An antibody Fv against an AraC family transcriptional regulator

Our target is an AraC family transcriptional regulator from Rhodobacterales, or possibly one domain of it. The site we are looking at is a patch of strands and loops, where hydrophobic and polar side chains sit among several glycines.

Here is the target: MRKRIRAAIEADLSDAPLDAVGRATLRDFAALRQEPEAVEVQFSGGVMGQGWAVTRPNGPYLVVYLPQAGCFSLCVEGPFGPLDIGVHGNAIGCFGSV

And here is the Fv we start from: VH: QVQLQQSGPRLVRPSQTLSLTCAISGDSSSSTRATWSWIRQSPSRGLEWLGRTYYRSSWRNDYAVSVKSRITVNPDTSRNQFTLQLNSVTPEDTALYYCARFGIGSDGKPSSYWGQGTLVTVSS VL: QSALTQPASVSGSPGQSITISCTGTSSDPAFEYLVTWYQQHPDKAPKVLLYYVTRRMSGVSSRFSGSKSGNTASLTISGLQAEDQADYHCSSFDSSNRLVFGGGTKLTVL

Here is the predicted structure of the unmutated complex.
């Protein structure tokens, strides 16, 4: 799982915009990036599922890979674990949306 | 069933360190499904979160701004407990202190478990 | 004192509906998603009723519901009962992911 997630991140890094905003986003992502770590994610309606956190928290936010969806999610860190807030896409897009 | 049992002194003199311990049963302090918090309650300020410790790839801490310079929350994995140390106490630190587990219960649903509370008086 | 503002007290008669407000000072996305409501009876630790603004903990009656509009979250208790008499606290997170509580609301059932 971790190897597949790392490969997805590398593809997303390669596809990221290289303008000034895009380069700043990549720098900030690199500073917060971590090895994928299994976490329990809360979804709408009280549904739980496993994800893989790929960033350390920055304020309330982290980026989580959702294997059941095949995409990344922007989550907010809560007392009961990460909460999926409906922002899905590639790792850089999720990270940069805040 | 997760249970939290608190221990520590009930009377502390000004300028000293308040130390409390929270013993965990029914879970591990290193559980990645949990965070371990200290919260206090007084009539004048209500509930006040002080800080937490938790394990996510490594041990992490978050502390309230109001106590950040004086607080330490530490896990003790060998005894399956976590501790509060609050330095340089004043009478303003008089409160009912709770430890709490926030996270996912054994049934996979959100849970919170609280210790029994320890009323700590800071007085000369 | 509190980063979240609650009324100090609210009262209602059995069978009525009451609402307790919790107002934040920021439009921070954490407050948008991470409001928790606690019920606390005398001499007892707080118990989570609702989390993530609207979700009920297992075993919590559907008489308890949560909502949010702008920077104000609300706990509504319908069909008020004597055992609902308690203190109610809201909590959320600040911009640095620190847990913050409201000042608490004493609910009196008349």
């Amino acid at each position: 799982m971790r190897k597949r997630i790392r490969a997805a991140i590398e593809a997303d890094l390669s596809d990221a915009p290289l303008d000034a905003v895009g380069r700043a986003t990549l720098r900030d992502f690199a500073a917060l990036r971590q090895e994928p770590e299994a976490v329990e994610v809360q979804f709408s309606g009280g549904v739980m599922g496993q994800g893989w956190a790929v960033t350390r928290p920055n304020g309330p936010y982290l980026v989580v890979y959702l294997p059941q969806a095949g995409c990344f999610s922007l989550c907010v860190e809560g007392p009961f674990g990460p909460l999926d807030i409906g922002v899905h896409g590639n790792a850089i897009g999720c990270f940069g949306s805040v | 069933q997760v249970q939290l049992q608190q221990s520590g002194p009930r009377l502390v003199r000004p300028s000293q360190t308040l130390s409390l311990t929270c013993a965990i049963s029914g879970d591990s302090s290193s559980s990645t499904r949990a965070t371990w918090s200290w919260i206090r309650q007084s009539p004048s300020r209500g509930l006040e979160w002080l800080g937490r410790t938790y394990y996510r790839s490594s041990w992490r801490n978050d502390y309230a701004v109001s106590v950040k310079s004086r607080i330490t929350v530490n896990p003790d994995t060998s005894r399956n407990q976590f501790t509060l140390q609050l330095n340089s106490v004043t009478p303003e630190d008089t409160a009912l202190y709770y430890c709490a587990r926030f996270g996912i219960g054994s049934d996979g649903k959100p849970s919170s478990y609280w210790g029994q509370g320890t009323l700590v008086t800071v007085s000369s | 004192q509190s980063a979240l503002t609650q009324p100090a007290s609210v009262s209602g008669s059995p069978g009525q509906s009451i609402t307790i407000s919790c107002t934040g000072t920021s439009s921070d996305p954490a407050f948008e998603y991470l409001v928790t409501w606690y019920q606390q009876h005398p001499d007892k630790a707080p118990k989570v009723l609702l989390y993530y603004v609207t979700r009920r903990m297992s075993g919590v009656s559907s008489r308890f519901s949560g909502s949010k509009s702008g920077n104000t979250a609300s706990l509504t208790i319908s069909g008020l009962q004597a055992e609902d008499q308690a203190d109610y606290h809201c909590s959320s997170f600040d911009s640095s992911n620190r847990l913050v509580f409201g000042g608490g609301t004493k609910l009196t059932v008349l």

Numbering runs sequentially along each chain rather than by an antibody scheme, and binder residues always carry VH or VL. At the start, CDR-H3 and the light chain gather around the target's Pro79 and Phe80, while CDR-H1 and CDR-H2 reach toward its Glu40 and Glu37. Every structure and binding effect you will see is a prediction and may be mistaken. Each step is built on, and compared with, the best design so far, which we call the parent sequence.

1. We begin with VL p.Tyr33Phe in CDR-L1 and VL p.Tyr52Thr in CDR-L2. VL Tyr33 rests on the target's Leu83 and Ile85, while VL Tyr52 lies against its Gln42, Phe80 and Leu83 and hydrogen-bonds to its Gly81 backbone. For predicted binding, the pair is harmful, and we keep the parent. The variant cannot be placed reliably on the target. Losing the broad ring of VL Tyr52 is a plausible cause, but we cannot separate the changes.

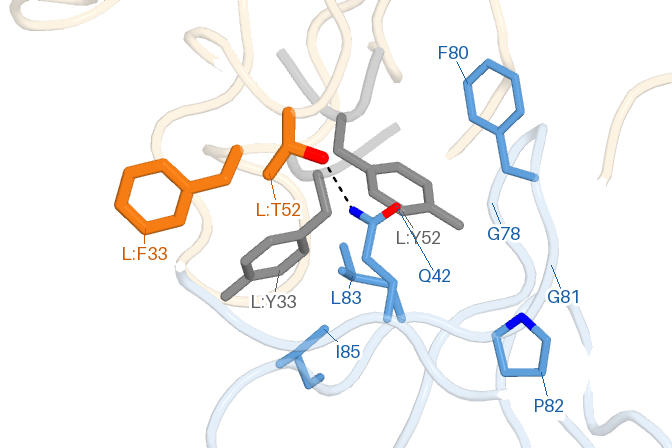
VL p.Tyr52Thr and VL p.Tyr33Phe, with old side chains in gray and new ones in orange, appear beside target residues in blue, including Gln42, Phe80, Leu83 and Ile85. Dashes in these pictures mark polar contacts in a single prediction; a bond that most other predictions lack is treated as absent in the text.

2. Now take VH p.Gly103Glu and VH p.Gly108His, both in CDR-H3. VH Gly103 makes a backbone-to-backbone hydrogen bond with target Pro79, and VH Gly108 grazes target Met48. The likely effect is that binding gets much weaker, so neither change stays. We have no dependable structure, though a side chain at VH position 103 may obstruct the close approach of the backbones.

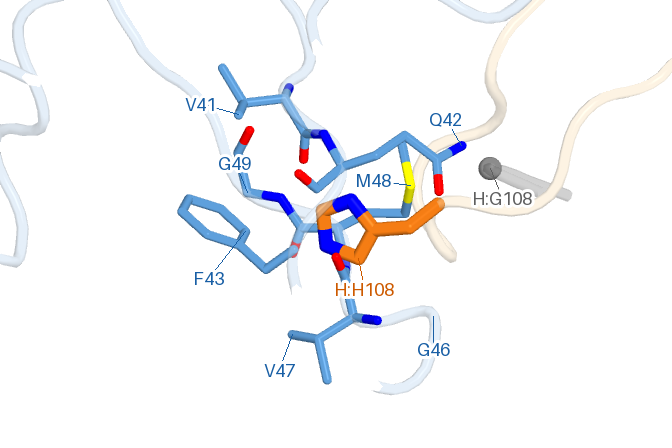
VH p.Gly108His is laid onto the parent's pose near target Val47, Met48 and Gly49.

3. This step pairs VH p.Ser57His in CDR-H2 with VL p.Pro29Tyr in CDR-L1. The serine hydrogen-bonds to target Glu37 through both backbone and side chain, and the proline brushes target Tyr61. When the pair is modeled, the complex is greatly destabilized, and we drop it. The new contacts are uncertain, and either bulkier residue could be responsible.

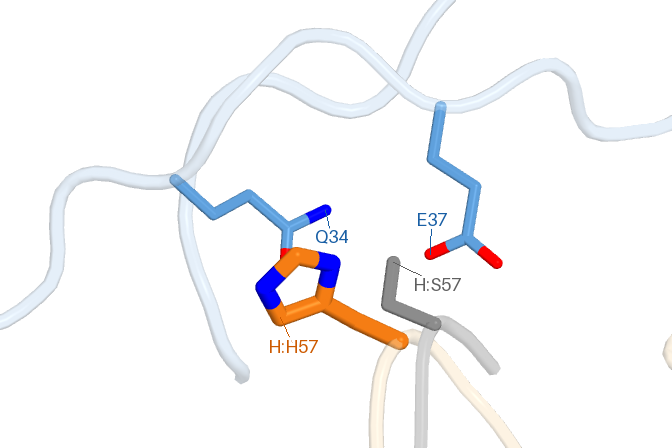
VH p.Ser57His is shown with target Gln34 and Glu37.

4. Next come VH p.Pro110Trp in CDR-H3 and VL p.Arg55Val in CDR-L2. The proline sits against target Phe80. The arginine hydrogen-bonds to the target's Gln42 and Phe43 backbone and leans on its Gly46. These changes are expected to lower affinity sharply, so the parent stands. No reliable pose emerges; tryptophan may crowd target Phe80, but the valine could contribute too.

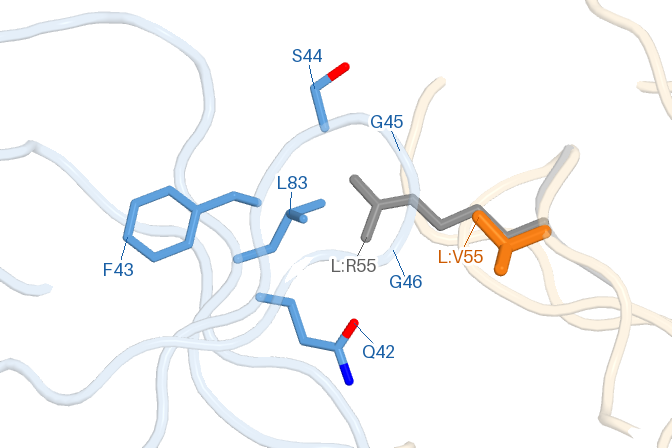
VL p.Arg55Val is laid onto the parent's pose beside target Gln42, Phe43 and Gly46.

5. VH p.Arg33Lys changes the CDR-H1 residue that forms a salt bridge with target Glu40. In silico, the variant's affinity declines relative to the parent sequence, which we keep. We cannot say where the lysine lies. Since the charge is preserved, arginine's longer reach or its flat, hydrogen-bonding guanidinium group probably matters.

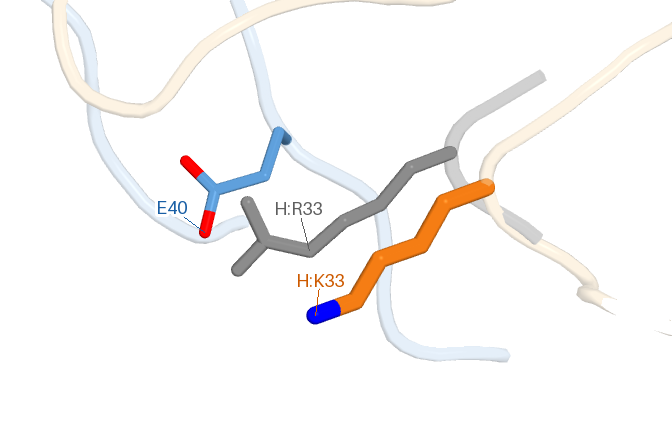
VH p.Arg33Lys is laid onto the parent's pose opposite target Glu40.

6. VL p.Arg55Lys makes the same swap at the arginine that meets target Gln42, Phe43 and Gly46. For modeled binding, it is very harmful and is discarded. There is no trustworthy structure to inspect, but positive charge alone seems insufficient here.

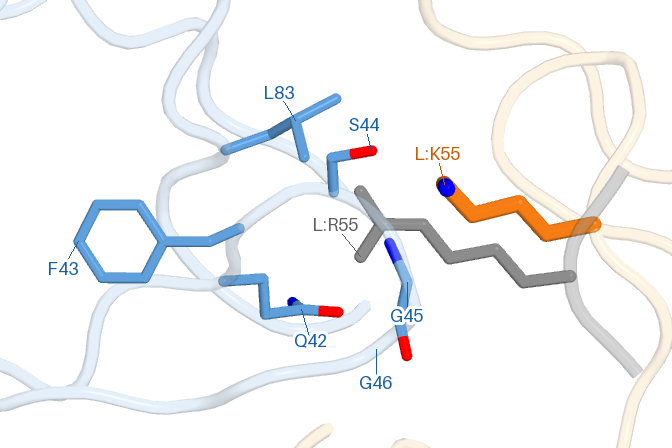
VL p.Arg55Lys is shown with the target stretch from Gln42 to Gly46.

7. Here we combine VH p.Gly103Tyr with VL p.Ala30Leu. The glycine bonds to the backbone of target Pro79, and the alanine, in CDR-L1, rests on target Pro60. The likely effect is that binding gets far weaker, and the parent remains. The pose is unresolved. Crowding at VH position 103 would fit both this result and step 2, although each includes another change.

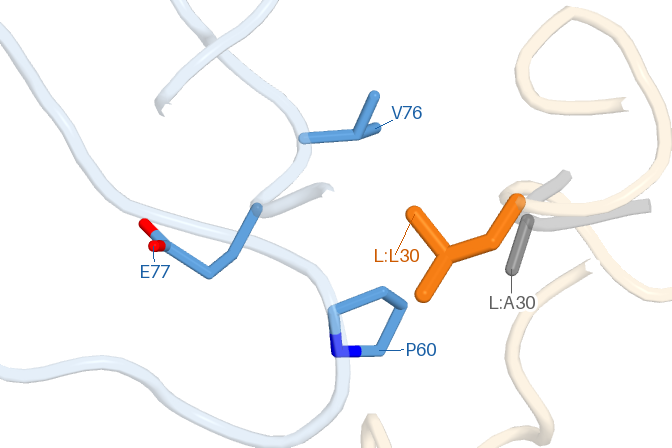
VL p.Ala30Leu is laid onto the parent's pose near target Pro60, Val76 and Glu77.

8. VL p.Asp28Asn removes a charge from a CDR-L1 residue with no lasting contact to the target. When it is modeled, the complex is strongly destabilized, so the aspartate stays. The variant has no dependable pose, and the contacts do not explain the loss.

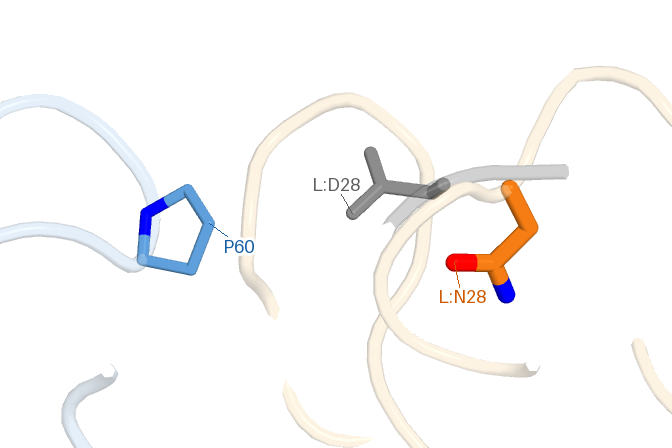
VL p.Asp28Asn is laid onto the parent's pose with target Pro60.

9. Now VL p.Pro29Met accompanies VL p.Tyr52Thr. The proline just reaches target Tyr61, while the tyrosine engages target Gln42, Phe80, Gly81 and Leu83. The pair is expected to lower affinity, and we leave it behind. The methionine finds no stable partner, and the threonine only skims target Gln42. Elsewhere, VH Thr35 gains a hydrogen bond to the target backbone at Pro79, as does VH Arg52 at Glu77 and Gly78. These apparently fail to make up for what is lost, most plausibly the tyrosine ring, as in step 1.

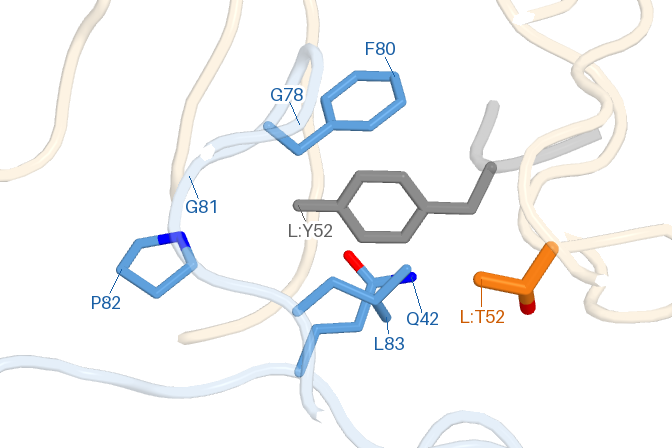
VL p.Tyr52Thr is shown among target Gln42, Phe80, Gly81 and Leu83.

10. VL p.Arg55Asn puts a short, neutral amide in place of the arginine that hydrogen-bonds to target Gln42 and Phe43 and lies on target Gly46. In silico, affinity improves over the parent sequence, and this variant becomes our parent. The asparagine makes only light contact with target Gln42, Gly45 and Gly46, so the contacts alone do not explain the gain. Perhaps a compact polar group is easier to accommodate here than a long, charged arginine or lysine, or a nonpolar valine.

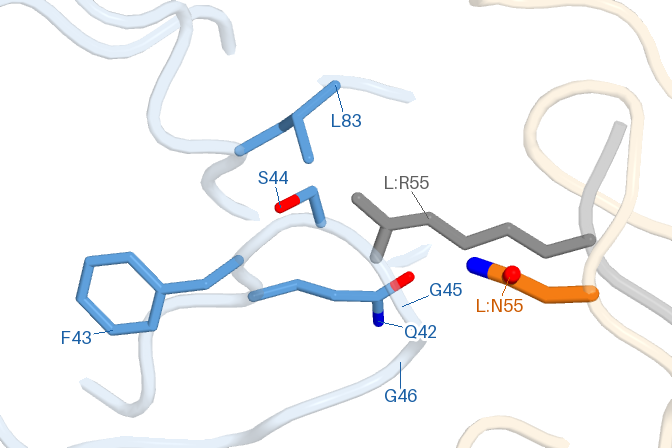
VL p.Arg55Asn is shown beside target Gln42, Gly45 and Gly46.

11. On that background, VH p.Arg33Ser replaces the salt-bridge partner of target Glu40 with a small polar residue. For predicted binding, the change is severely harmful, and we retain arginine. No pose can be trusted, but serine is uncharged and much shorter, so the missing salt bridge is the natural suspect.

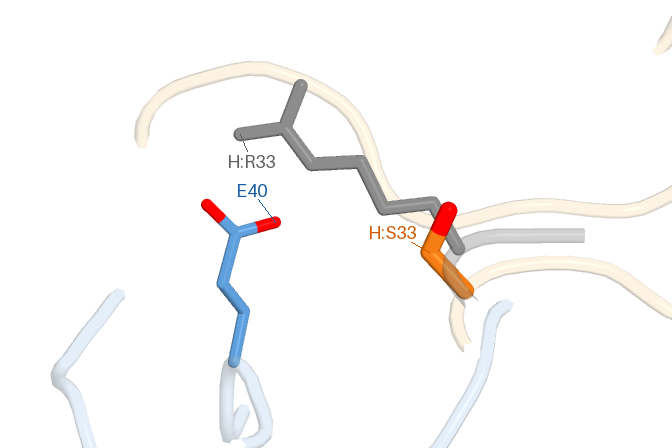
VH p.Arg33Ser is laid onto the parent's pose opposite target Glu40.

12. We move to CDR-L3 with VL p.Ser95Trp and VL p.Asn97Gln. The serine grazes target Pro60, and the asparagine lies against target Gly59 and Pro60. The likely effect is that binding gets stronger, and both changes go forward. The tryptophan now covers target Gly59 and Pro60, while the glutamine has no persistent contact. Glycine and proline offer a good surface for an aromatic ring, which may explain the gain, though this step alone cannot assign the credit.

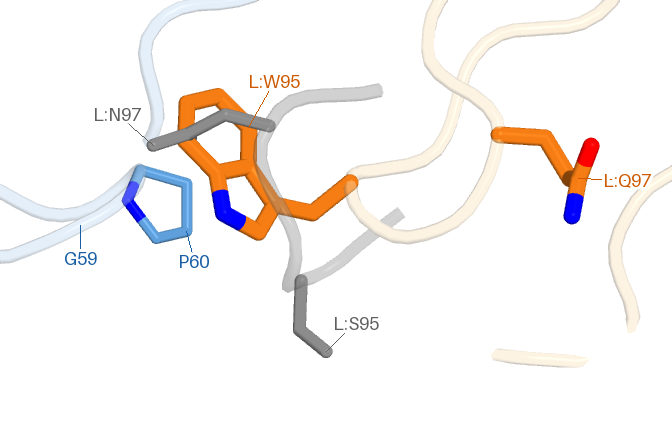
VL p.Ser95Trp and VL p.Asn97Gln are shown with target Gly59 and Pro60.

13. VL p.Gln97Asn returns that glutamine, which has no steady hold on the target, to asparagine. When this is modeled, the complex is about as stable as before, so the parent keeps glutamine. The asparagine makes no lasting contact either, although VL Tyr33 picks up target Val76. With the two amides performing alike, we can infer that VL Trp95 supplies the gain in step 12.

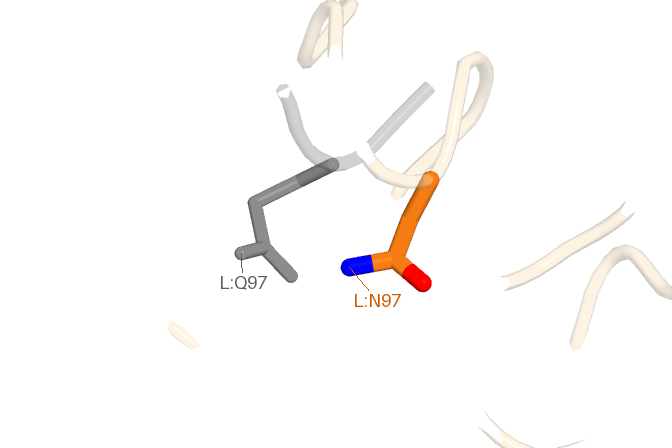
VL p.Gln97Asn is shown with the parent laid onto the new pose and no target residue near enough to draw.

14. Now VL p.Phe93Gln, also in CDR-L3, comes together with VL p.Gln97Asn. In the parent, the phenylalanine only brushes target Glu77 and Pro79, and VL Gln97 has no regular partner. The pair is expected to raise affinity, and we adopt it. VL Gln93 hydrogen-bonds to the backbone of target Glu77, and VL Asn97 to that of target Gly59. VL Pro29 also settles on target Tyr61, and VL Tyr33 on target Val76. Because the asparagine alone makes little difference, VL Gln93 probably drives the gain, trading a loosely placed ring for a backbone bond, though the two may cooperate.

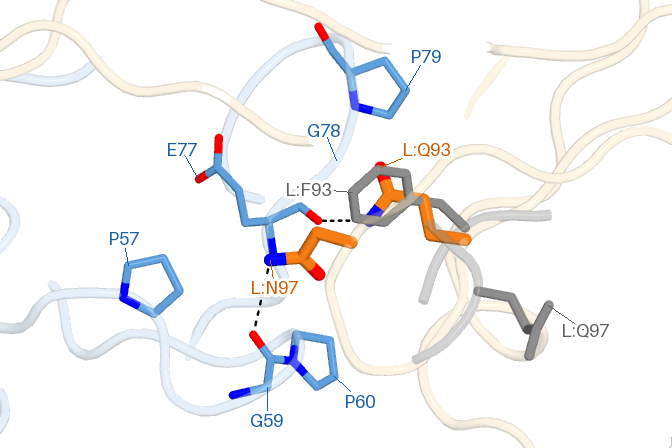
VL p.Phe93Gln and VL p.Gln97Asn are shown near target Gly59, Glu77 and Pro79, with the parent laid onto the new pose.

15. With CDR-L3 revised, we try VH p.Arg33Ser in this parent, where the arginine still pairs with target Glu40. In silico, affinity declines steeply relative to the parent sequence, which stays. The binder shifts, leaving the serine faintly touching target Val47. VH Gly103 loses its bond to target Pro79, and VL Val48, in the framework, comes off target Phe80. The salt bridge thus seems to help position the whole Fv.

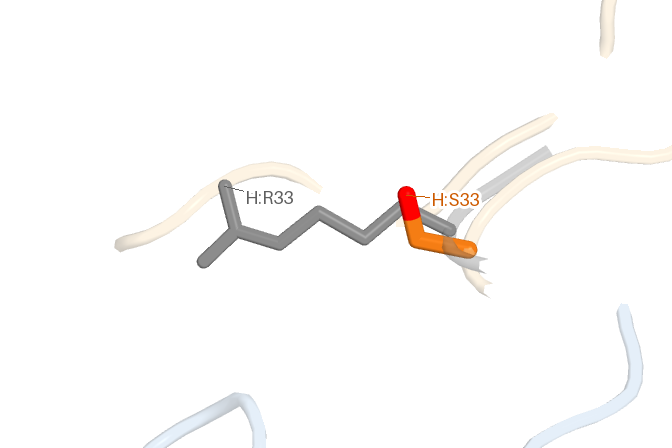
VH p.Arg33Ser is shown with the parent laid onto the new pose and no target residue within drawing range.

16. VH p.Pro110Leu changes the CDR-H3 proline that rests on target Phe80. For computed binding, it is very harmful, and we keep proline. Leucine touches both Phe80 and Met48 of the target, VH Ile104 also reaches that methionine, and VL Ala30 gains contact with target Pro60. But the backbone bond between VH Gly103 and target Pro79 disappears. Proline probably holds the loop in shape for that bond, and added hydrophobic contact appears to be a poor substitute.

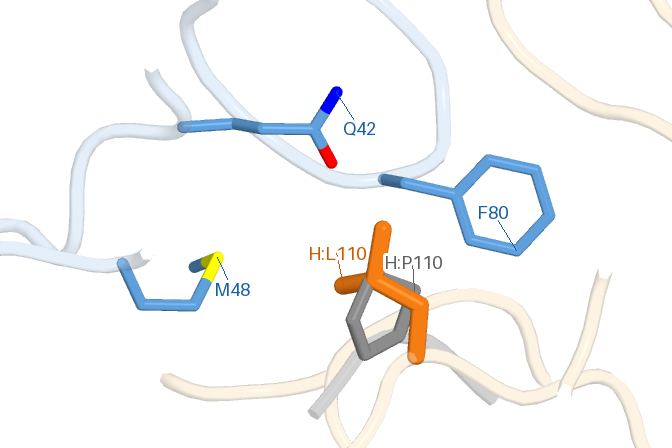
VH p.Pro110Leu is shown with target Gln42, Met48 and Phe80.

17. VH p.Arg33Trp and VH p.Gly103Ala alter the residues that bond to target Glu40 and Pro79, respectively. When they are modeled, the complex is heavily destabilized, and neither is kept. In a shifted pose, the tryptophan lies on target Pro67 and Gln68, hydrogen-bonding to the latter, and the alanine grazes target Val47. VL Pro29 leaves target Tyr61, VL Leu34 leaves target Val76, and VL Tyr51 loses its hydrogen bond to target Gln42. The new contacts seem to come at the expense of the light chain's fit, and either change could be the cause.

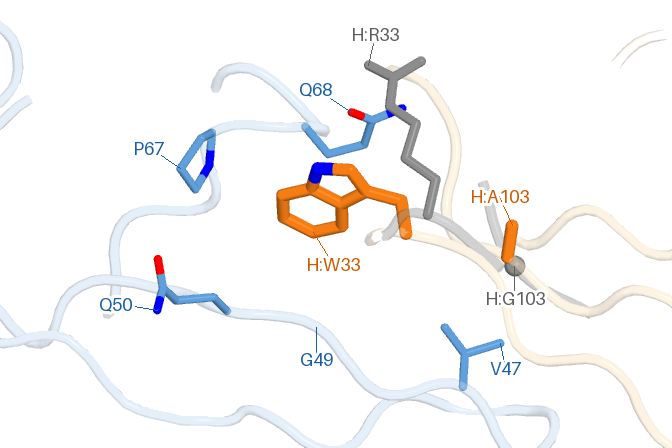
VH p.Arg33Trp and VH p.Gly103Ala are shown near target Val47, Pro67 and Gln68, with the parent laid onto the new pose.

18. Consider VH p.Pro110Leu together with VL p.Tyr33Arg. The proline meets target Phe80, and the tyrosine covers target Val76, Leu83 and Ile85. The pair is expected to lower affinity greatly, so the parent holds. Leucine again contacts target Met48 and Phe80, the arginine hydrogen-bonds to the backbone of target Asp84, and VL Phe31 gains target Pro60. Gone are the bonds from VH Gly103 to target Pro79 and from VL Tyr51 to target Gln42, along with the contact of VL Pro29 with target Tyr61. Arginine seems ill suited to a hydrophobic patch, but leucine alone already brings a large predicted loss.

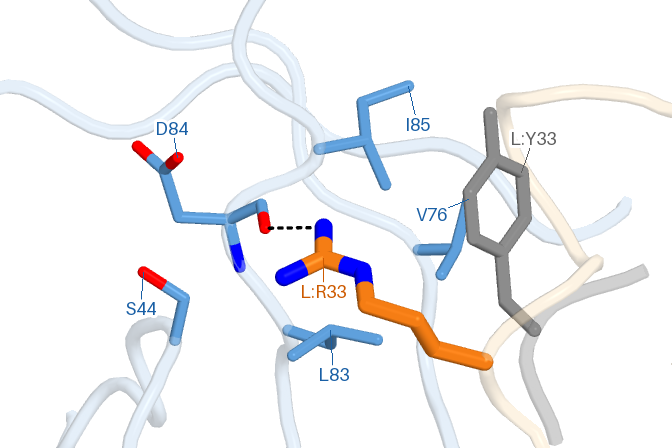
VL p.Tyr33Arg is shown with target Val76, Leu83, Asp84 and Ile85.

The best design overall is the one from step 14, carrying VL p.Arg55Asn, VL p.Phe93Gln and VL p.Ser95Trp, with VL Asn97 back as it began. Its predicted binding is far better than the start's, and its interface is modeled with confidence.

Here is its sequence: VH: QVQLQQSGPRLVRPSQTLSLTCAISGDSSSSTRATWSWIRQSPSRGLEWLGRTYYRSSWRNDYAVSVKSRITVNPDTSRNQFTLQLNSVTPEDTALYYCARFGIGSDGKPSSYWGQGTLVTVSS VL: QSALTQPASVSGSPGQSITISCTGTSSDPAFEYLVTWYQQHPDKAPKVLLYYVTNRMSGVSSRFSGSKSGNTASLTISGLQAEDQADYHCSSQDWSNRLVFGGGTKLTVL

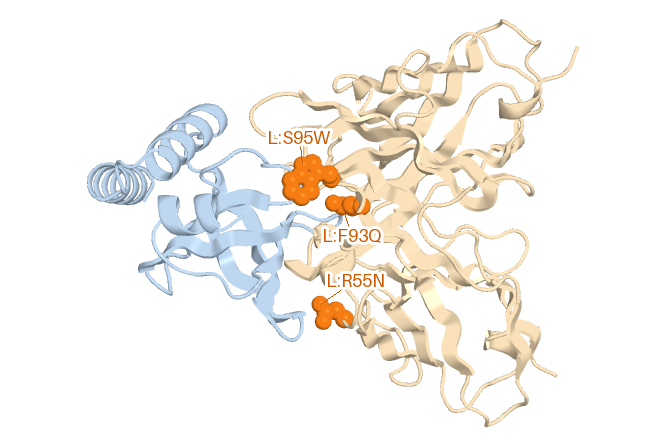
The whole final complex has the target in pale blue and the binder in pale orange, with side chains that differ from the start as orange spheres.

So what does this target want? The predictions favor an aromatic and hydrophobic enclosure for its Phe80, supplied by VH Phe102, VH Pro110, VL Val48, VL Tyr51, VL Tyr52 and VL Met57. Alongside, VL Tyr33 and VL Leu34 cover the patch around target Val76. Several of these are never varied, so their role rests on the modeled structure alone. In the heavy chain, the predictions favor VH Arg33 for the salt bridge to target Glu40, and VH Gly103 with VH Pro110 to maintain the backbone bond to target Pro79.

In the light chain, they favor a broad ring, VL Trp95, over target Gly59, Pro60 and Tyr61. They also favor neutral amides: VL Gln93 at the backbone of target Glu77, and VL Asn55, which hydrogen-bonds to target Gln42 in the final model. They argue against lysine at VH position 33 or VL position 55, against neutralizing VL Asp28 and, from paired changes only, against shrinking VL Tyr52 or enlarging VH Gly103. Above all, they disfavor extra contact that costs the salt bridge or the CDR-H3 backbone bond.